# Fitting a nanobody to a methionine-rich loop and its neighbouring strands

How does one binding surface hold greasy side chains while satisfying the polar backbone between them? That was the problem posed by this site on a DUF2993 domain-containing protein from Bacteroidota. A loop offered methionines, a leucine and backbone hydrogen-bonding groups, while nearby strands presented a valine among serines and a charged aspartate.

The target sequence: MKLHIGISLFICCWLLGNQAFGQSISISISSGNPELSSGIAKGSGFLQFKNYNLFEVYRMLLAEQKISLEKPTDVIVKTENVNVILRTDSLLLEDGKMVLMDSLLKRYNQKVRYKNKIEDRWVLSVDDAKKLATFVTQNLMPGMVQSKSFNGSELSVVNMSIPEIIAAVADLIKTPIENQVYDHIDQKYSMDIKLNPISSLTQQFKLKGLTYIQQPTEIRIAVIE

The starting nanobody: AVQLQASGGGFVQPGGSLRLSCAASGFTSGRDVTGWFRQAPGKEREFVSSIFWGGGNTNYADSVKGRFTISRDNSKNTVYLQMNSLRAEDTATYYCAKQAWTPGGKSKEYWGQGTQVTVSS

This is the structural model for those sequences.
């Protein structure tokens, strides 16, 4: 484990008293090497980006807060790869991510501003709860966990939650999907979804008891300059 | 109809290797999973390894990690289990099994006949 120079924001105000609570935020940032492999590790009170593009690090941190990163000029904006290690008490992980964002902005002399706008977004919601229930995973054999696969036309998932399925579809179609399936957040599903053509997605989701439509949605956007 | 044909068992000394094959008839879906289970005399049947047809992701029981490798050949509709560094406790009847999923979340299990693996001096 390498020694790092980080500012424990929490410690500045509570150094002696909070040693008994074990509350701290530790951040290590270093330059990456674009010739090496990239990776992400996550855990309780732990987040690591190994040799990751800085723009992608911002995008991932903001996405967890439901904030889209606007890319005003991706071709012109050049960022280096970075290594990031964030360690916190588990209760401070979200605060730690905010401190990490600020630390990166300072290190790379960048600023963030926020705006809201109404855009048409694809939204997923429940249409027919009984039909959706027929896709709940049943009788999972020992040793199965979960799986997703894409064969170029069809996404196949086993034992995945709606948020996980949304993430997989959105990644494949390169379009964000707003989750309005509020109930059954821990429920796991198995299904096949045809993505060829993408224009059939509304009908594909309707076959699962889900509504997939475009509607005006207020979104929060971050701009990094 | 789905039929599973397992083969490749036999006798081997400790430290030896065997390769099991499981040939399946019929079509496969991206959601299908094929795996190996084993049952030693007097013990419950236990999971050994699995592989998903669509993504090829694999899973292993802790007792075989690093020694066994599951793989597939889509052109032959066959799953293989390469067993290296075999130990006496690997002695068991090995069963190939497939879990296939309906368009919904219900599934069917298909089991092949066992093939005996014996690891003994």
């Amino acid at each position: 484990m390498k020694l790092h120079i980080g500012i424990s924001l929490f410690i500045c105000c509570w150094l002696l008293g909070n040693q008994a609570f074990g509350q701290s935020i530790s951040i290590s940032i270093s330059s990456g090497n674009p010739e090496l492999s990239s990776g992400i590790a996550k855990g309780s009170g732990f987040l690591q980006f190994k040799n990751y593009n800085l723009f992608e690090v911002y995008r991932m941190l903001l996405a967890e807060q439901k904030i889209s990163l606007e890319k005003p000029t991706d071709v012109i904006v050049k960022t280096e790869n970075v290594n990031v290690i964030l360690r916190t008490d588990s209760l401070l992980l979200e605060d730690g991510k905010m401190v990490l964002m600020d630390s990166l902005l300072k290190r790379y002399n960048q600023k963030v501003r926020y705006k809201n706008k109404i855009e048409d977004r694809w939204v997923l919601s429940v249409d027919d709860a009984k039909k959706l229930a027929t896709f709940v995973t049943q009788n999972l054999m020992p040793g199965m966990v979960q799986s997703k696969s894409f064969n170029g036309s069809e996404l196949s998932v086993v034992n995945m939650s709606i948020p996980e399925i949304i993430a997989a579809v959105a990644d494949l179609i390169k379009t964000p999907i707003e989750n309005q399936v509020y109930d059954h957040i821990d429920q796991k599903y198995s299904m096949d979804i045809k993505l060829n053509p993408i224009s059939s997605l509304t009908q594909q989701f309707k076959l699962k008891g889900l509504t997939y439509i475009q509607q005006p949605t207020e979104i929060r956007i971050a701009v990094i300059e | 109809a789905v039929q599973l044909q397992a083969s490749g068992g036999g006798f081997v000394q400790p430290g030896g290797s065997l390769r099991l094959s499981c040939a399946a008839s019929g079509f496969t879906s991206g959601r299908d999973v094929t795996g190996w289970f084993r049952q030693a005399p007097g013990k419950e049947r236990e999971f050994v390894s699995s592989i998903f047809w669509g993504g090829g992701n694999t899973n292993y029981a802790d007792s075989v990690k690093g020694r066994f490798t599951i793989s597939r050949d889509n052109s032959k509709n066959t799953v293989y289990l390469q067993m290296n560094s075999l130990r006496a406790e690997d002695t068991a009847t090995y069963y190939c099994a497939k879990q296939a999923w309906t368009p919904g979340g219900k599934s069917k299990e298909y089991w092949g006949q066992g093939t005996q693996v014996t690891v003994s001096s």

All structures and effects on binding here came from a prediction model, with nothing measured at the bench. A script chose the changes, applying each set to the best design so far, the incumbent. Numbering ran sequentially along each chain, without an antibody scheme.

At the start, the binder's Arg31 formed a salt bridge with target Asp192, and its Phe52 and Trp101 met target Val158. Binder Phe37, Gln99, Glu109 and Trp111 gathered around Met141 in the target loop.

## 1. R31N and P103I

The first variant combined R31N in CDR1 with P103I in CDR3, and predicted binding was reduced. Arg31 had lain across the target strands, while Pro103 had only grazed the surface. The variant could not be placed reliably, so loss of the salt bridge was only a plausible explanation.

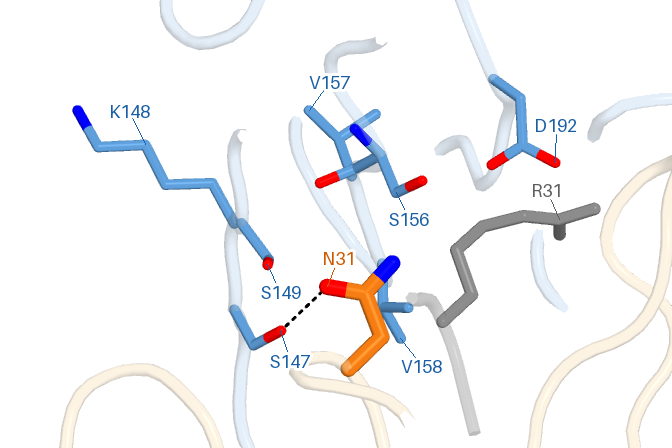
R31N is shown near target Val158 and Asp192, with the old side chain gray, the new one orange and target residues blue. Each close-up shows one of several predicted models, with close polar atoms joined by dashes; some don't hold up in repeat predictions, and the text doesn't count them.

## 2. G55Y and G104K

With G55Y in CDR2 and G104K in CDR3, predicted binding was reduced. These glycines had brushed the target near Lys148 and Thr134, respectively. No dependable pose emerged, but large side chains may have crowded those edges or restricted the binder's loops.

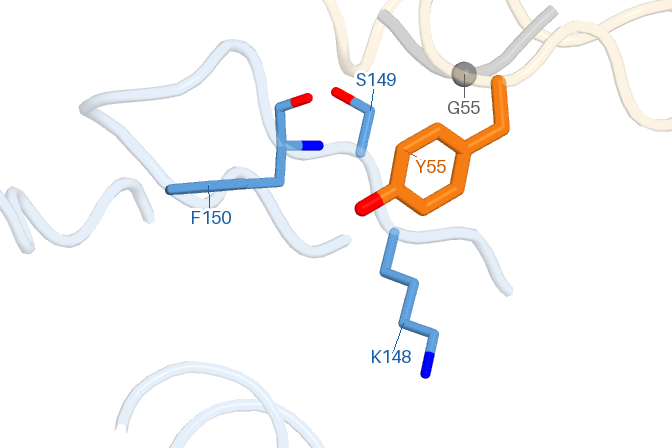
G55Y is shown beside target Lys148, Ser149 and Phe150.

## 3. F52K and G55A

Two CDR2 changes, F52K and G55A, greatly reduced predicted binding. Phe52 had rested against target Ser147 and Val158, with Gly55 at the periphery. A charged lysine would probably suit the valine poorly, although the new geometry was too uncertain to confirm this.

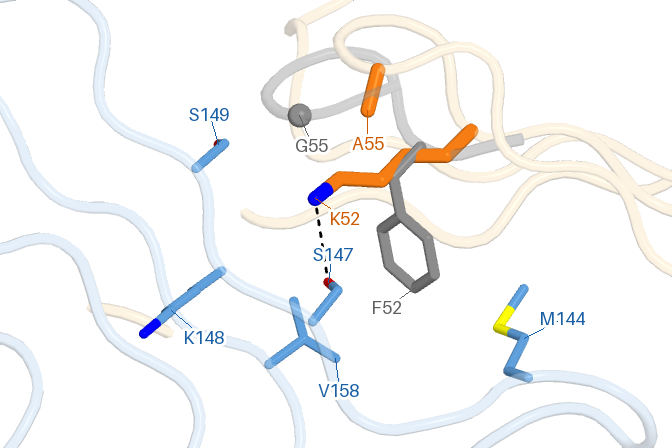
F52K and G55A appear with target Ser147, Lys148 and Val158.

## 4. R31L and N57T

When R31L was paired with N57T in CDR2, predicted binding was sharply reduced. Leucine could not reproduce the salt bridge to target Asp192, and threonine may have lacked the reach for Asn57's hydrogen bond to target Ser147. The model offered no trustworthy arrangement to inspect.

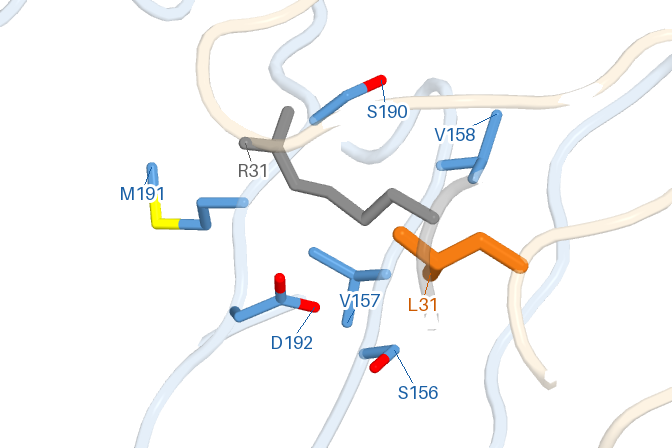
R31L is drawn against target Ser156, Val158, Met191 and Asp192.

## 5. S29D and F52N

S29D and F52N together reduced predicted binding. Ser29 in CDR1 had made no consistent target contact, which left removal of the Phe52 ring from target Val158 as the likelier cause. The variant's own placement remained unresolved.

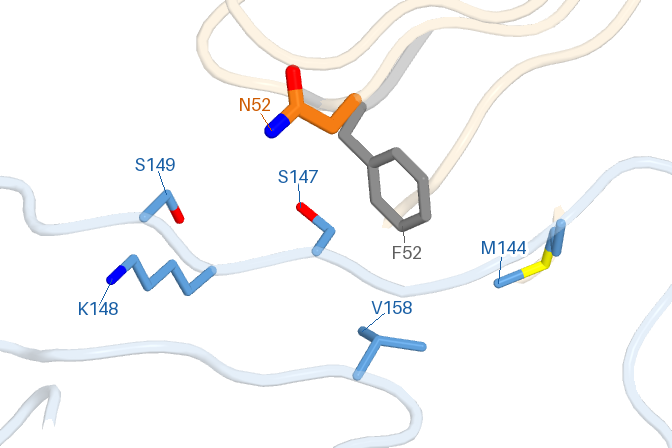
F52N is shown near target Ser147 and Val158, with the variant laid onto the earlier design's pose.

## 6. V33F and W101V

The next variant carried V33F in CDR1 and W101V in CDR3, and predicted binding was improved. Val33 had reached only target Met144, whereas Phe33 also met Val145, Ser147 and Val158. Meanwhile, Val101 kept target Val158 but gave up the tryptophan's contacts with Thr137 and Leu140. Binder Ser50 gained a hydrogen bond to the backbone of target Gly143.

The new ring seemed to bridge the loop and strands, perhaps outweighing the lost packing, though neither change was tested alone. Both were carried forward in the new incumbent.

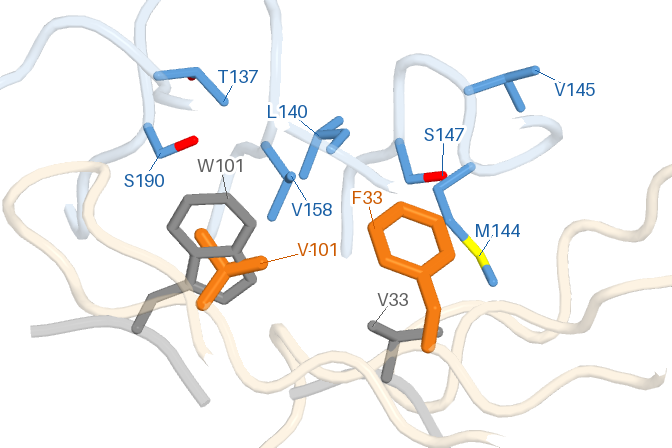
V33F and W101V appear among target Thr137, Leu140, Met144, Ser147 and Val158.

## 7. K106R and E109N

After K106R and E109N in CDR3, predicted binding was reduced. Lys106 had skimmed target Gln138, and arginine found no steady partner. Asn109 stayed against target Met141 and added a hydrogen bond to the Asn139 backbone. However, binder Ser107 lost its bond to that backbone, and binder Asn57 lost its bond to target Ser147, so the gain apparently came at a cost.

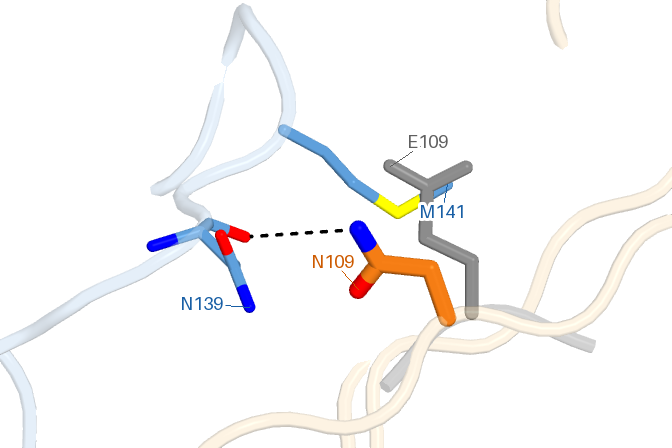
E109N is shown with target Asn139 and Met141.

## 8. P103L and G104N

Changing adjacent CDR3 residues, P103L and G104N, reduced predicted binding. In the incumbent, Pro103 had leaned on target Asp192, but leucine merely grazed Phe135. Asn104 retained only a faint contact with target Thr134. The proline and glycine may have supported a turn that their replacements held less well.

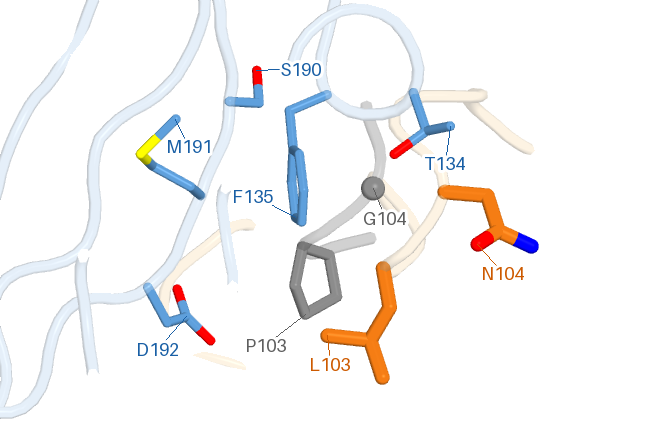
P103L and G104N are drawn near target Thr134, Phe135 and Asp192.

## 9. F52H and Q99S

For F52H with Q99S in CDR3, predicted binding was reduced. His52 gained a hydrogen bond to target Ser147 but lost contact with Val158. Ser99 still touched target Met141, yet gave up glutamine's packing against Leu140 and its hydrogen bonds to the Asn139 and Met141 backbone. Serine was probably too short to span that gap.

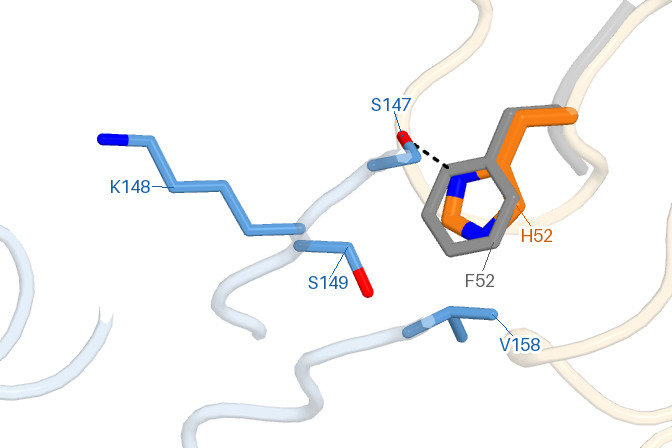
F52H appears beside target Ser147, Lys148 and Val158.

## 10. Q99N and V101F

Q99N and V101F, both in CDR3, improved predicted binding. Asn99 kept an amide and preserved glutamine's hydrogen bonds and packing. Where Val101 had met only target Val158, Phe101 also reached Thr137, Leu140 and Ser190. Binder Phe33 and Arg31 picked up target Leu140 and Met191, respectively, and binder Gly105 formed a backbone hydrogen bond with target Thr134.

The pair appeared to fill the hydrophobic patch more completely while keeping the loop's backbone satisfied. This variant became the incumbent.

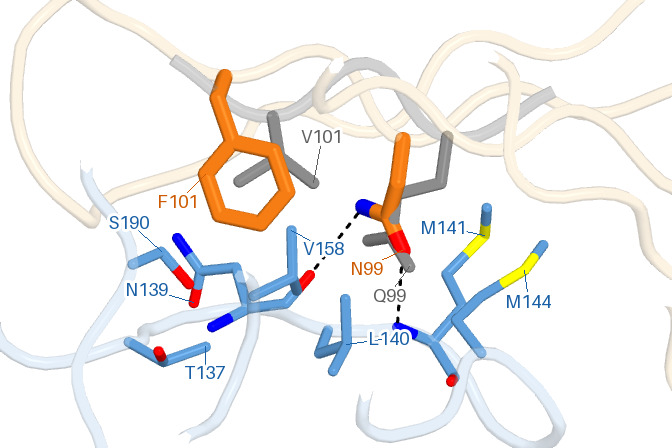
Q99N and V101F are shown among target Thr137, Asn139, Leu140, Met141 and Val158.

## 11. S107N and E109Y

With S107N and E109Y, predicted binding was greatly reduced. Ser107 had tied CDR3 to target Gln138 and Asn139 through hydrogen bonds, while Glu109 had flanked target Met141. Larger residues may have disrupted this close fit, but the model did not settle on a credible complex.

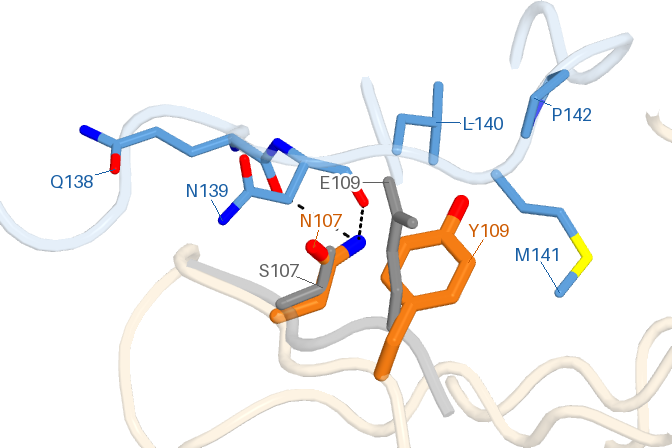
S107N and E109Y appear along target Gln138, Asn139 and Met141.

## 12. K106R and E109Y

Combining K106R with E109Y reduced predicted binding. Arg106 added a hydrogen bond to its existing target neighbour Gln138, and Tyr109 maintained contact with target Met141. Farther away, binder Arg31 gained a bond to the target's Ser190 backbone, but binder Phe33 and Asn57 both lost target Ser147. These mixed contacts did not clearly explain the result. The milder decline than in variant 11, which shared E109Y, suggested that S107N had been costly there.

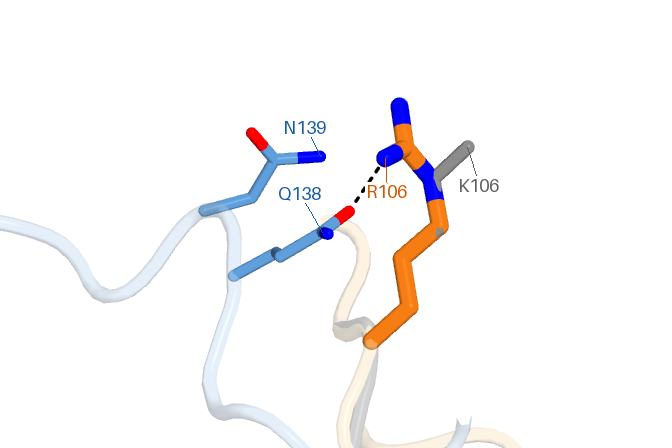
K106R is drawn beside target Gln138 and Asn139.

## 13. R31Y and F52T

R31Y and F52T left predicted binding strongly reduced. Tyr31 hydrogen-bonded to target Asp192, but the salt bridge and the Met191 contact disappeared. Thr52 kept target Ser147 while losing Lys148 and Val158, and hydrogen bonds from binder Asn57 and Gly105 also dropped out. A neutral donor and a small side chain seemed poor substitutes for a charge and a ring.

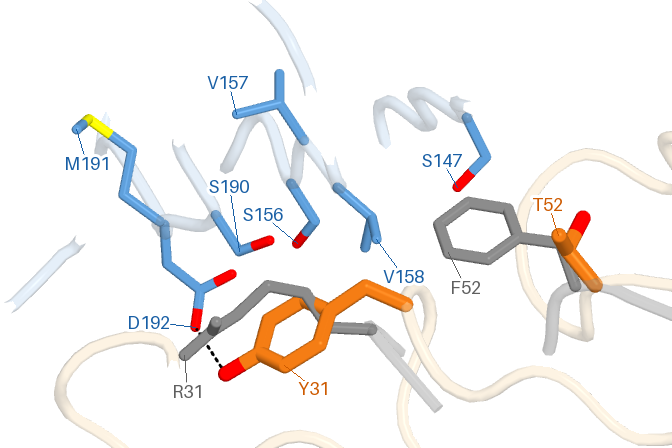
R31Y and F52T are shown with target Ser147, Val158, Met191 and Asp192.

## 14. R31W and N57T

In the variant bearing R31W and N57T, predicted binding was greatly reduced. Trp31 lay against the strands and hydrogen-bonded to target Ser156 and Asp192, but lacked arginine's charge and its contact with target Val158. Thr57 lost the hydrogen bond to target Ser147, and CDR3 shed contacts too. The indole's new bonds apparently could not compensate.

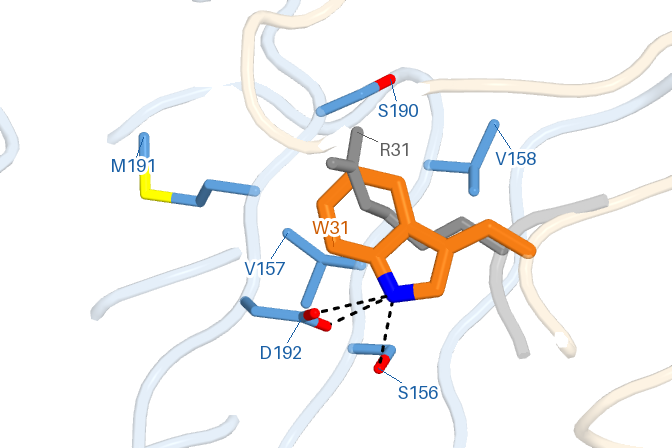
R31W appears against target Ser156, Ser190, Met191 and Asp192.

## 15. R31L and F52L

Introducing two leucines, R31L and F52L, severely reduced predicted binding. Leu31 left target Asp192 and settled against Ser147, Lys148 and Val158, the surface that Phe52 had covered. Leu52 retained only target Ser147. Hydrophobic character alone thus seemed insufficient along these partly polar strands.

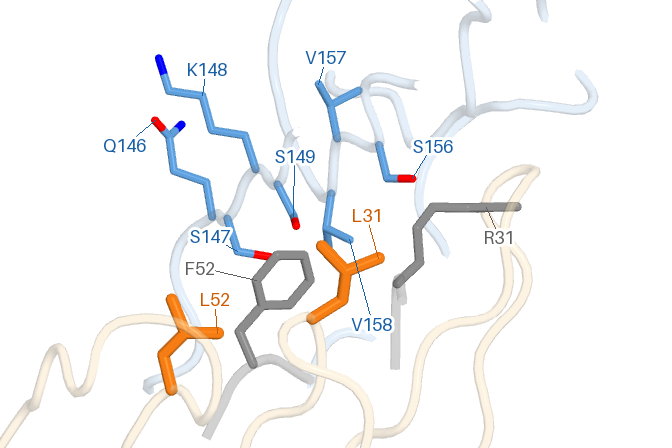
R31L and F52L are drawn with target Ser147, Lys148 and Val158.

## 16. F33L and N99D

Following F33L and N99D, predicted binding was sharply reduced. Phe33 had spanned target Leu140, Met144, Ser147 and Val158, and Asn99 had bonded to the loop backbone. Leucine offered less surface, while aspartate replaced a hydrogen-bond donor with a negative charge beside greasy residues. Either could have mattered, and there was no reliable structure to judge from.

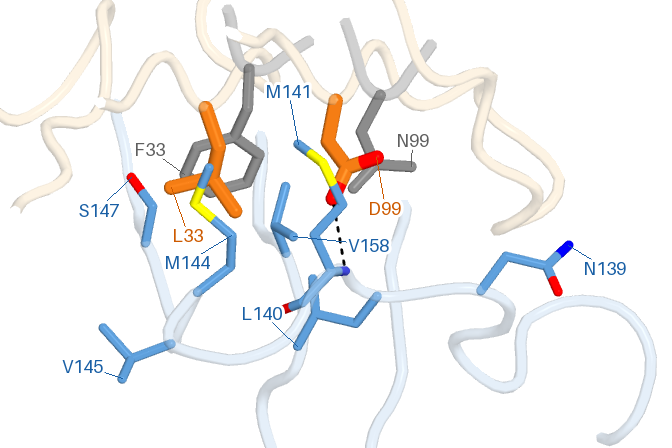
F33L and N99D appear among target Asn139, Leu140, Met141, Met144 and Val158.

## 17. G30N and F52H

G30N in CDR1 and F52H left predicted binding essentially unchanged, and the incumbent stayed. Like the glycine, Asn30 only skirted the target near Ser149. His52 held target Ser147 and Lys148 but not Val158, and binder Phe101 lost target Thr137. A flat, polar ring therefore seemed tolerable at position 52, which pointed toward Q99S as the liability in variant 9, although the backgrounds differed.

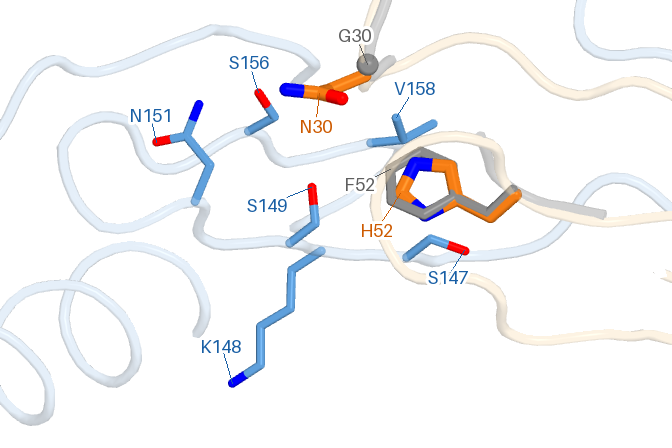
G30N and F52H are shown near target Ser147, Lys148, Ser149 and Asn151.

## What the target asked of a binder

The best design was variant 10, which differed from the start by V33F, Q99N and W101F. Its predicted binding was greatly improved over the starting nanobody, and its interface was modelled with moderate confidence.

Its sequence: AVQLQASGGGFVQPGGSLRLSCAASGFTSGRDFTGWFRQAPGKEREFVSSIFWGGGNTNYADSVKGRFTISRDNSKNTVYLQMNSLRAEDTATYYCAKNAFTPGGKSKEYWGQGTQVTVSS

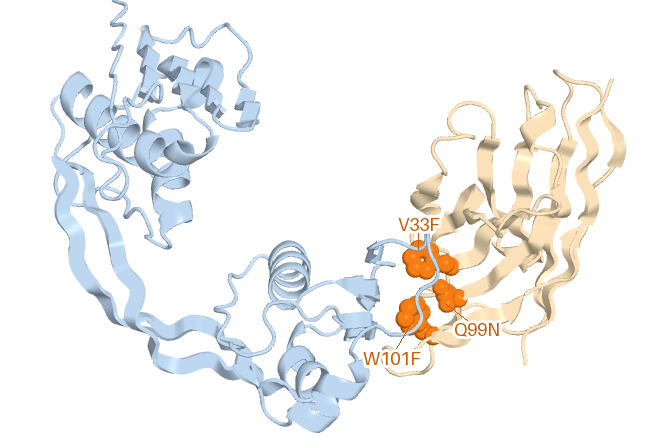
The whole final complex is shown with the target pale blue, the binder pale orange and the side chains that differ from the start as orange spheres.

Because changes always came in pairs, lessons about single positions remained inferences. At the centre, the predictions favored phenylalanines at binder positions 33 and 101, sharing target Leu140 and Val158, and a neutral amide at binder position 99 to bond with the loop backbone. Binder Phe37, Ala97, Glu109 and Trp111 surrounded target Met141, while binder Gly105 and a small serine at 107 supplied further bonds to the target backbone.

Along the strands, the predictions favored the binder's positively charged Arg31 opposite target Asp192, an aromatic ring at binder position 52 against target Ser147 and Lys148, and binder Asn57 within hydrogen-bonding reach of that serine. They disfavored variants that removed this charge or ring, put serine or aspartate at binder position 99, replaced binder Pro103 or Glu109, or enlarged binder Gly55, Gly104 or Ser107. A new hydrogen bond was generally not enough when established contacts were lost along the way.